Designing a minibinder against an anchovy TRIM16-like protein

The binder covers a surface of strands and loops, where leucines and aromatic rings lie among polar and charged side chains. This surface belongs to the tripartite motif-containing protein 16-like protein of Engraulis encrasicolus. All structures and effects here are a prediction model's expectations, and real binding may differ.

Target: MLHCPSWPGQECSALLCFFPTGEQISIFRPSEPVTREDFLKYSHQLTLDPNTTHNHLKLSEGNRVAERVKMSQSYPDHPDRFNSVIQVMCSEATSTRCYWEVEWSGNEVLIAVSYKGLKRKGNDNDVKLGFNMNCWSLLYQSSYFYFYHNGKLSKLPRAQTPSRIGVYVDHRAGTLSFYSVSDNRTLLHKVETTFAEPLYPAFWLSSYDCKIKLSQ

Starting binder, 70 residues: MTRSERFRARLLELIERLQDGDEDAREAVKELFEEYGLKVVNVDAMSDEELIDLLRYYFFTDEDFDDDEE

Co-folded model of the target and the binder:
Amino acid sequence: MLHCPSWPGQECSALLCFFPTGEQISIFRPSEPVTREDFLKYSHQLTLDPNTTHNHLKLSEGNRVAERVKMSQSYPDHPDRFNSVIQVMCSEATSTRCYWEVEWSGNEVLIAVSYKGLKRKGNDNDVKLGFNMNCWSLLYQSSYFYFYHNGKLSKLPRAQTPSRIGVYVDHRAGTLSFYSVSDNRTLLHKVETTFAEPLYPAFWLSSYDCKIKLSQ
Amino acid sequence: MTRSERFRARLLELIERLQDGDEDAREAVKELFEEYGLKVVNVDAMSDEELIDLLRYYFFTDEDFDDDEE
């Protein structure tokens, strides 16, 4: 049987395994994705959860598009619905390695991952993406990107505004990466931590006609 | 940009300046709040960290400065 060494932390570049015959082999955990084809093998189809969305977000295109609107959409009351902060969460948790892309329009959007238990009612710090330990977020505001986690805002180096943001999660390794996506993928920010729970994509849309679309 | 979007952009700028120890940022916070009709209370008595928390609070608050447009 294969005999593998224990996982020592946040990454493993090699595993030593033994066959019953006494032979040993090294099994490497796959390297982080680099090429478009690497990322696409971890592609995940995601949908916005209509039970979580704030009443001022209009969902369309099979729950892959959210748009900030002035007119309340009159969604039924639901315990999982954000009722004050203009946010929405996806229906699907991320897998062990998961990649997705988000298109957006408007000057103020926040693209995040969150534990499912993020508070939904009211406007305190436990509800707001970026304001607590249970969510990690990339904020786009007026041509700048910021990383926002646990109330700490960190301005990221200036980059050309992309058509898409790519998000990569390796839950086992505890990594979360945000990429600027155009012809190439350029790393905007990488987080190394421990994820205790499954992660759900989530979004905040600030200004009217601000819009996000989950790519296939 | 709408007036509300400009307000939030200036909040982010001031948060960054306070994090960097910019000596003029505190006065700029007072000017911003006066410009947008917000009461400025105890800014001079607040630490930089407390002031940053105040600005972060306003960033996520659904304040709408565009309602007065006719």
């Amino acid at each position: 049987m294969l005999h593998c060494p224990s996982w020592p932390g946040q990454e493993c570049s090699a595993l030593l395994c033994f066959f019953p015959t006494g032979e040993q082999i090294s099994i490497f955990r796959p390297s982080e994705p680099v090429t478009r084809e690497d990322f696409l093998k971890y592609s995940h189809q995601l949908t916005l959860d209509p039970n979580t969305t704030h009443n001022h977000l209009k969902l369309s295109e099979g729950n892959r598009v959210a748009e900030r609107v002035k007119m309340s959409q009159s969604y039924p009351d639901h315990p999982d619905r954000f009722n004050s902060v203009i946010q929405v969460m996806c229906s699907e948790a991320t897998s062990t390695r998961c990649y997705w892309e988000v298109e957006w329009s408007g000057n103020e959007v926040l693209i995040a991952v969150s534990y499912k238990g993020l508070k939904r009612k009211g406007n305190d710090n436990d509800v707001k993406l970026g304001f607590n330990m249970n969510c990690w977020s990339l904020l786009y505001q007026s041509s700048y990107f910021y990383f926002y986690h646990n109330g700490k805002l960190s301005k990221l180096p200036r980059a050309q505004t992309p058509s898409r943001i790519g998000v990569y999660v390796d839950h086992r390794a505890g990594t979360l990466s945000f990429y600027s996506v155009s012809d190439n993928r350029t790393l905007l920010h990488k987080v190394e931590t421990t994820f205790a729970e499954p992660l759900y994509p989530a979004f905040w849309l600030s200004s009217y006609d601000c819009k996000i679309k989950l790519s296939q | 940009m709408t007036r509300s979007e400009r307000f939030r952009a200036r909040l982010l700028e001031l948060i960054e300046r306070l994090q960097d120890g910019d000596e003029d940022a505190r006065e700029a916070v007072k000017e911003l709040f006066e410009e947008y009709g917000l009461k400025v209370v105890n800014v001079d008595a607040m630490s930089d960290e407390e002031l940053i928390d105040l600005l972060r609070y306003y960033f996520f608050t659904d304040e709408d400065f565009d309602d007065d447009e006719e």

Each round mutates the current lead, the best binder so far, and is compared with it. Mutated residues are always the binder's, and the residues they touch are the target's.

The starting binder has no reliable placement, and so no contacts to consult. What do A9→S and E16→M do in helix 1? They are predicted to improve binding, and this becomes the current lead. S9 grazes Q141 and S142, while M16 rests against the target's Y146, L153 and K155. Trading a charge for a greasy chain probably suits that patch, though both mutations may contribute.

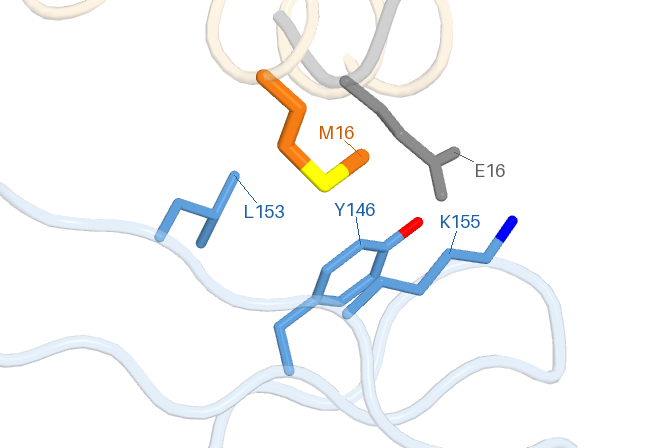
E16→M beside target Y146, L153 and K155, with the old side chain gray, the new one orange and target residues blue. Throughout, dashed lines are the polar contacts of just the one model drawn; a bond that most other predictions lack is treated as absent in the text.

Can that M16 and helix 3's F59, which lies against L139 and W204, take charges through M16→D and F59→R? Predicted binding is greatly impaired. The binder loses its defined position, plausibly because charges are costly to bury against hydrophobic groups.

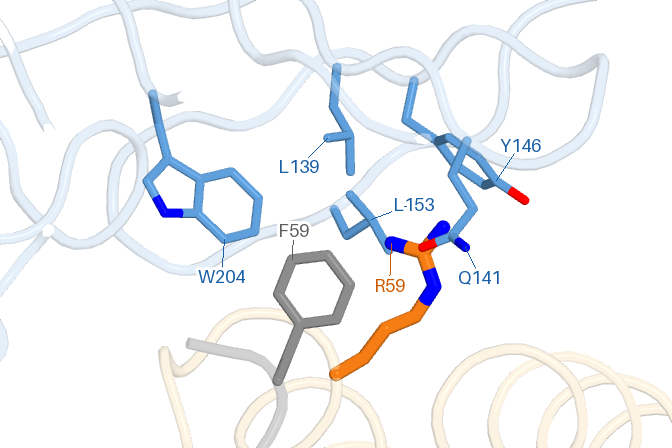
F59→R with target L139, Q141, Y146, L153 and W204.

What about M16→F with F60→T, where helix 3's F60 meets V85, K128, F131 and W204? The pair is predicted to impair binding. Placement becomes uncertain: threonine may underfill its site, or a rigid ring may fit poorly at 16.

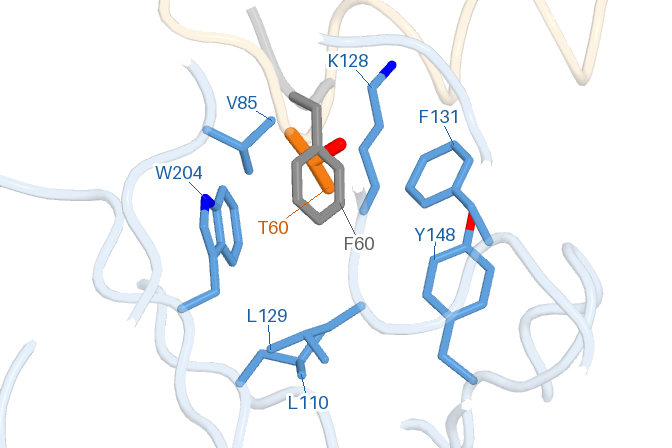
F60→T with target V85, K128, F131 and W204.

In helix 1, L12 nestles among L139, Q141, Y146 and L153; in helix 3, R56 touches F131 and hydrogen-bonds to G151's backbone. How do L12→W and R56→Y fare? The model expects sharply impaired binding. No clear arrangement survives, perhaps because tryptophan crowds the leucine's site.

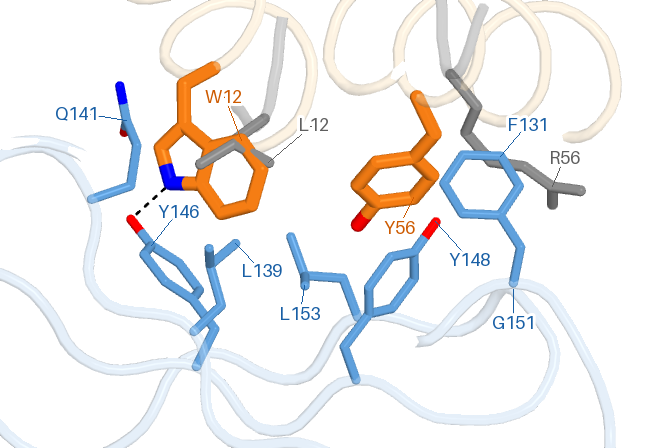
L12→W and R56→Y with target F131, L139, Y146, G151 and L153.

Helix 1's I15 only brushes L153. What follows from I15→F together with F59→L, beside L139 and W204? Binding is predicted to be severely impaired. The binder no longer settles, although both sites stay hydrophobic, which suggests that shape matters too.

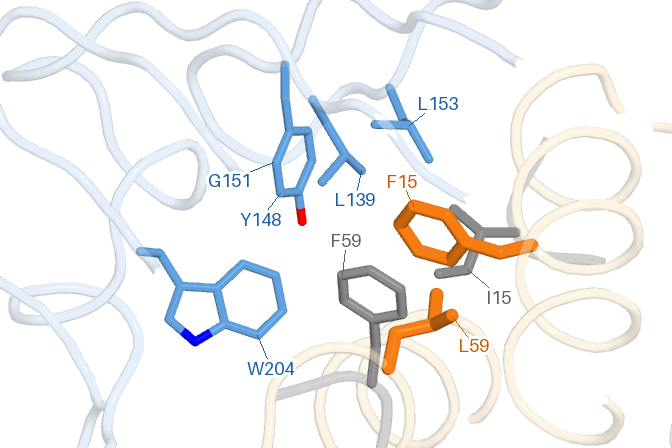
I15→F and F59→L with target L139, L153 and W204.

How about S9→T, at the light contact with Q141 and S142, combined with F59→N? Again the prediction is heavily impaired binding. The model cannot place the binder, and losing the ring against W204 seems a likelier cause than adding a methyl group at 9.

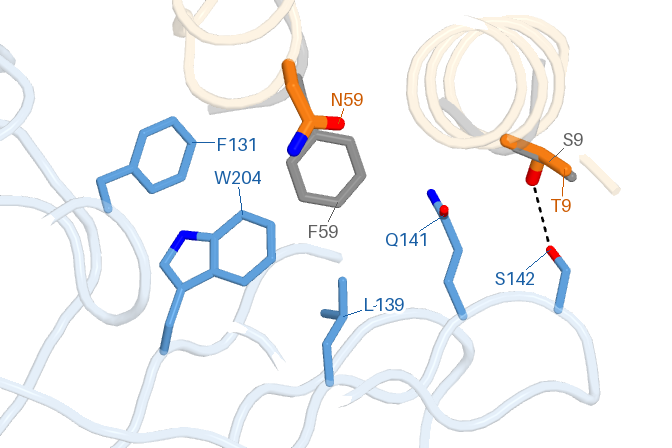
F59→N and S9→T with target L139, Q141, S142 and W204.

Helix 1's E13 makes no lasting contact, while M16 touches Y146, L153 and K155. What comes of E13→D and M16→L? They are predicted to improve binding greatly, and both are carried forward. D13 still has no steady partner, and L16 lies along L153, S154 and K155. The compact leucine may fit this strand more snugly, though its effect is not isolated.

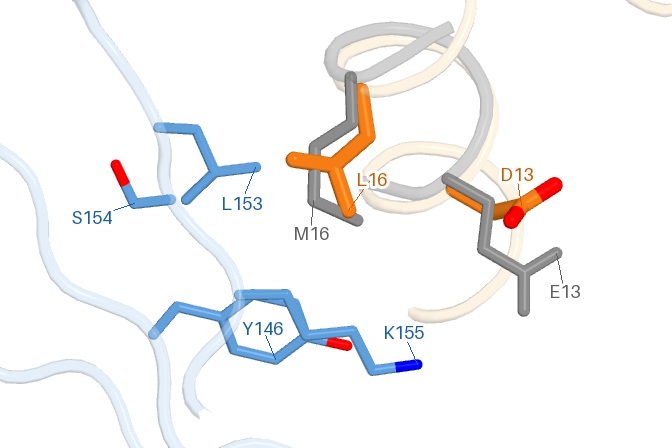
M16→L and E13→D with target Y146, L153, S154 and K155.

Helix 1's R8 forms a salt bridge with E108, and F60 sits by F131 and W204. What happens with R8→D and F60→Y? Modelled binding is strongly impaired. Y60 keeps its packing and adds a hydrogen bond to L129's backbone, but D8 puts a negative charge beside E108, and the binder's E5 loses contact with that residue. Repulsion is a likely culprit.

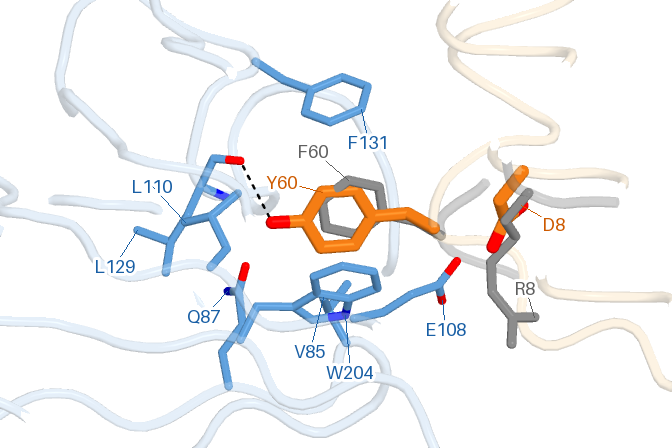
F60→Y and R8→D with target V85, E108, L129, F131 and W204.

And R8→K, keeping the positive charge by E108, with L16→N along L153 to K155? This is predicted to impair binding badly. No dependable pose remains; asparagine probably cannot replace leucine's packing, and lysine may lack arginine's reach.

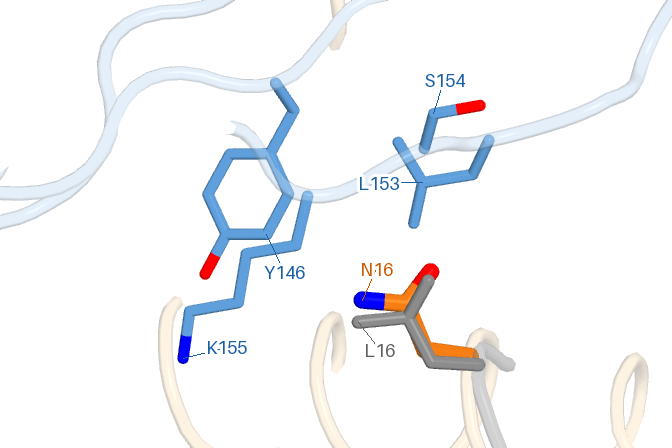
L16→N laid onto the earlier design's pose, with target Y146, L153, S154 and K155.

Helix 1's E5 touches E108 and hydrogen-bonds to N107 and, through backbone, to Q141. What if E5→K joins L12→H, beside L139 and Y146? A large impairment of binding is predicted. The complex becomes ill-defined, possibly through disrupted hydrogen bonding or a polar ring in a greasy site.

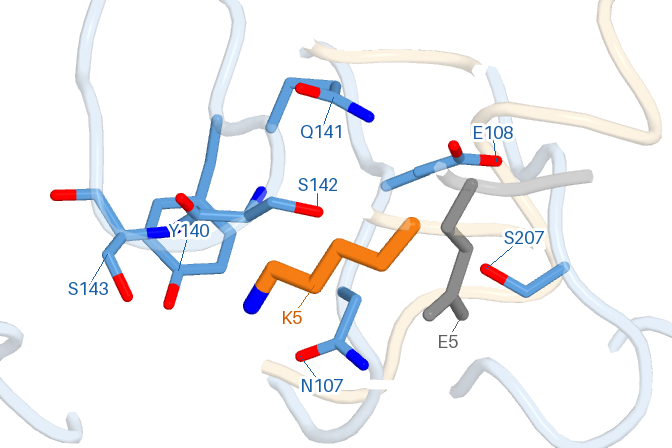
E5→K laid onto the earlier design's pose, with target N107, E108 and Q141.

What of F59→W, against L139 and W204, with D64→F at a loop position lacking steady contacts? The model predicts impaired binding. W59 keeps its neighbors and also reaches F131, while F64 finds no partner. These contacts do not explain the decline.

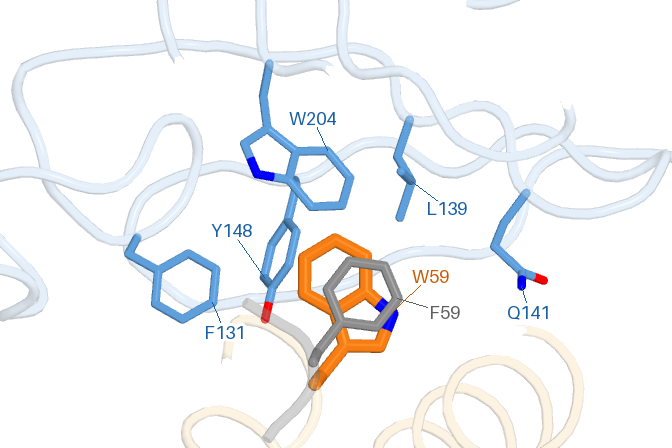
F59→W with target F131, L139 and W204.

Helix 1's Q19 hydrogen-bonds to L153's backbone. How does Q19→V do alongside F60→W, between V85, F131 and W204? Predicted binding is far weaker. The binder has no firm placement: valine's side chain cannot make that bond, and tryptophan may be too bulky.

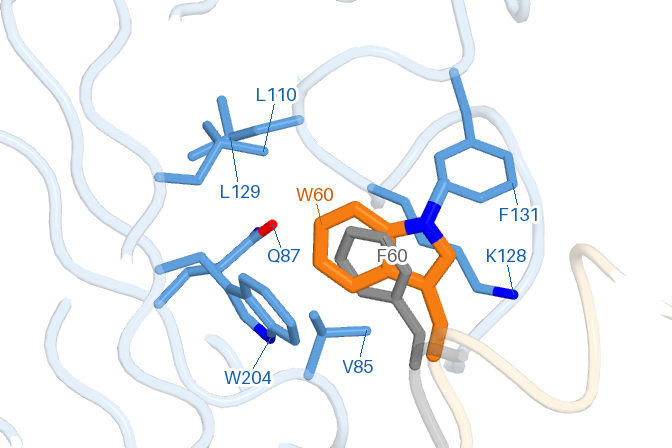
F60→W with target V85, K128, F131 and W204.

L12 and L16 both press on the target's L153. What do L12→K and L16→E bring? They are expected to impair binding drastically. A definite pose is lost, consistent with this face of helix 1 needing hydrophobic side chains.

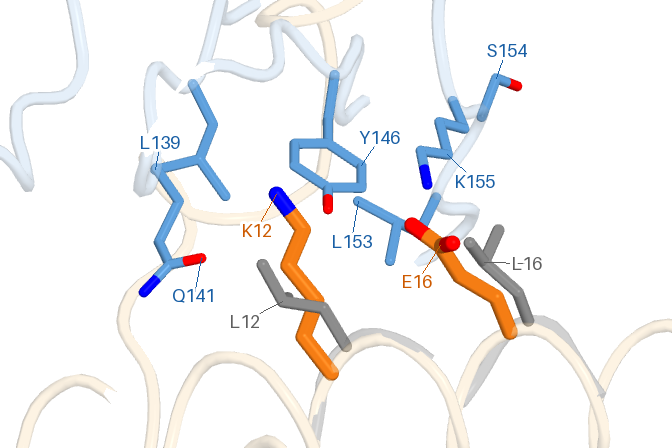
L12→K and L16→E laid onto the earlier design's pose, with target Y146, L153 and K155.

R56 now touches F131 and Y148 and bonds to G151's backbone, while D62, in a loop, forms a salt bridge with the target's R68. What about R56→M and D62→L? Binding is predicted to improve, making this the current lead. Both polar links disappear, M16's successor aside, M56 stays against F131 and Y148, L62 has no steady contact, and the binder's F60 gains L110. An uncharged chain may sit more comfortably by those rings.

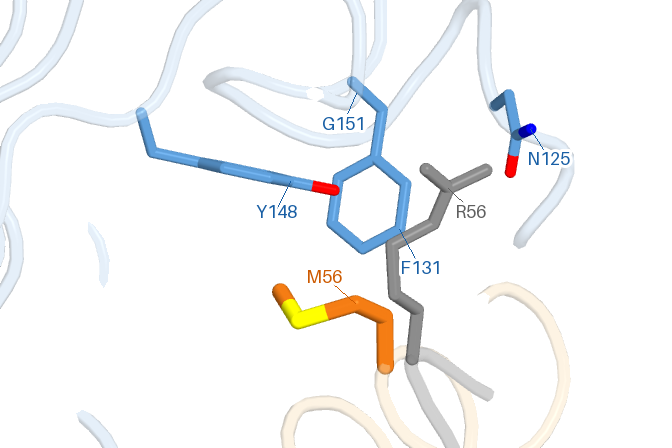
R56→M with target F131, Y148 and G151.

Does M56→A, at those rings, matter when paired with D64→E, where the loop skims S207 and Y208? Predicted binding barely changes, so the lead stays. A56 keeps only F131, and E64 skims Y208. New contacts from the binder's D53, Y57 and L62 to the target's N125, N123 and I86, respectively, may compensate.

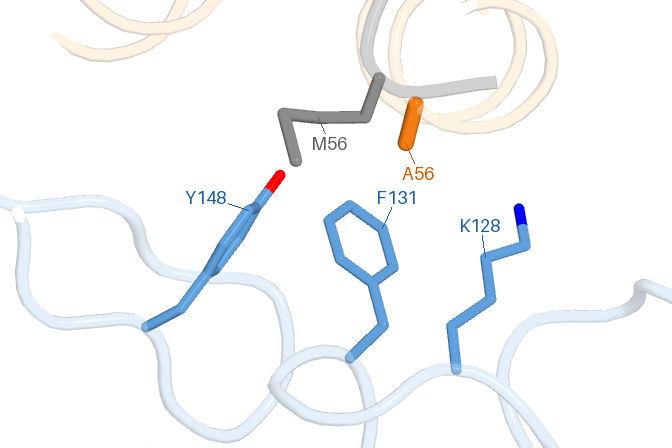
M56→A with target K128, F131 and Y148.

What if M56→A comes instead with L62→D, at the unengaged loop position? The model expects much the same binding. A56 touches F131, D62 regains R68 and meets I86, and the binder's D53 bonds to N125. This hints that the earlier gain came mainly from removing the arginine at 56.

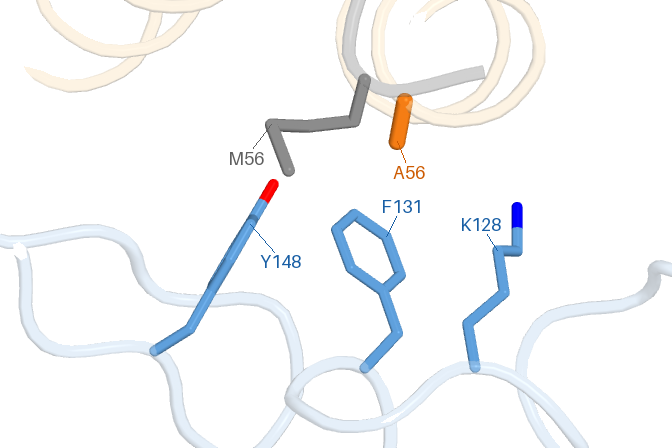
M56→A with target K128, F131 and Y148.

Helix 3's Y57 lightly touches N123 and K128. What does Y57→H do with L62→D? Binding is predicted to stay about level. H57 hydrogen-bonds to K128, and the links from D62 to R68 and D53 to N125 return. Such peripheral bonds may add little because water competes for them.

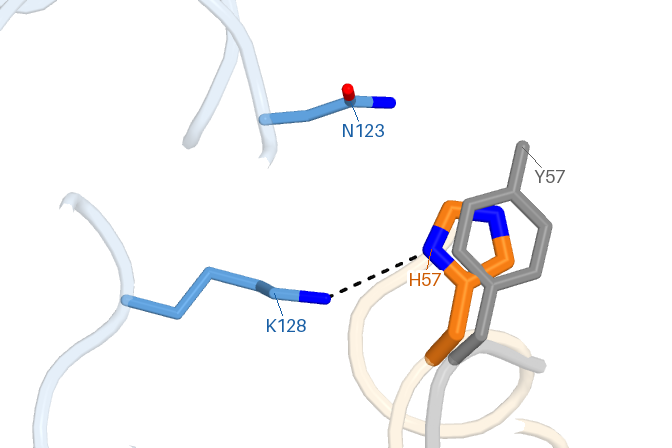
Y57→H with target N123 and K128.

I15 now rests on L153, and F60 touches V85, L110, K128, F131 and W204. How do I15→M and F60→Q fare? They are predicted to impair binding. M15 keeps L153, but Q60 loses L110, and its polar amide probably suits this hydrophobic site less well.

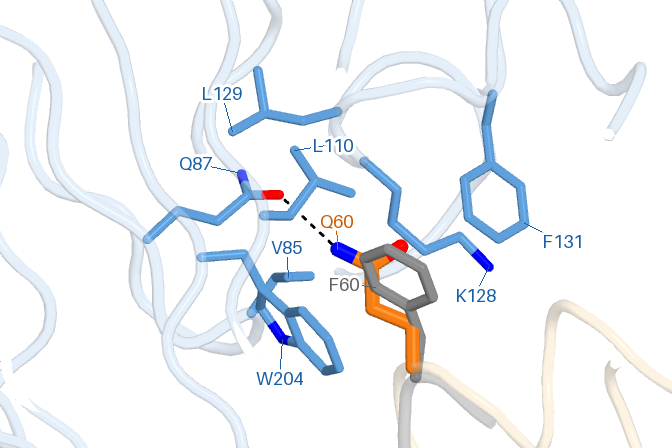
F60→Q with target V85, L110, K128, F131 and W204.

The best design overall carries A9→S, E13→D, E16→L, R56→M and D62→L. Its interface is confidently modelled, and its predicted binding is far better than the start's.

Final binder: MTRSERFRSRLLDLILRLQDGDEDAREAVKELFEEYGLKVVNVDAMSDEELIDLLMYYFFTLEDFDDDEE

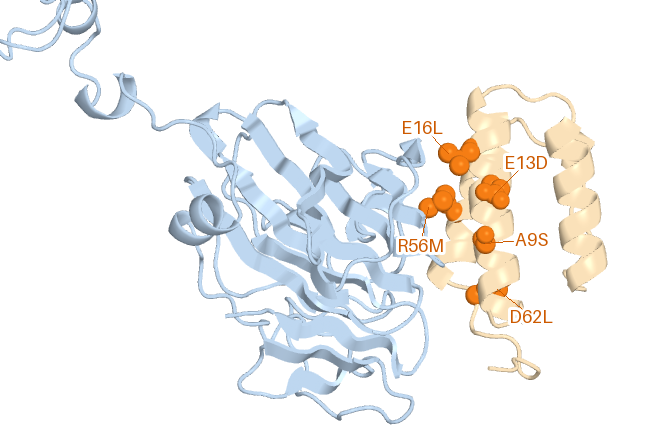
The final complex, with the target pale blue, the binder pale orange and side chains that differ from the start as orange spheres.

The predictions favor a hydrophobic core supplied by two helices. Helix 1 offers L12, I15 and L16 around the target's L153, and helix 3 offers F59 against the target's L139 and W204, and F60 against its V85, L110, F131 and W204. Around this core, they favor keeping the binder's R8 opposite E108, E5 by N107 and Q19 at L153's backbone, with uncharged methionine or alanine at 56 beside F131. Binder positions 57 and 62 appear tolerant.

Since mutations came in pairs, individual blame is uncertain. Still, the predictions argue against charged or polar residues at binder positions 12, 16, 59 and 60, larger rings there, any replacement of either phenylalanine, and an acid at 8 facing the target's E108.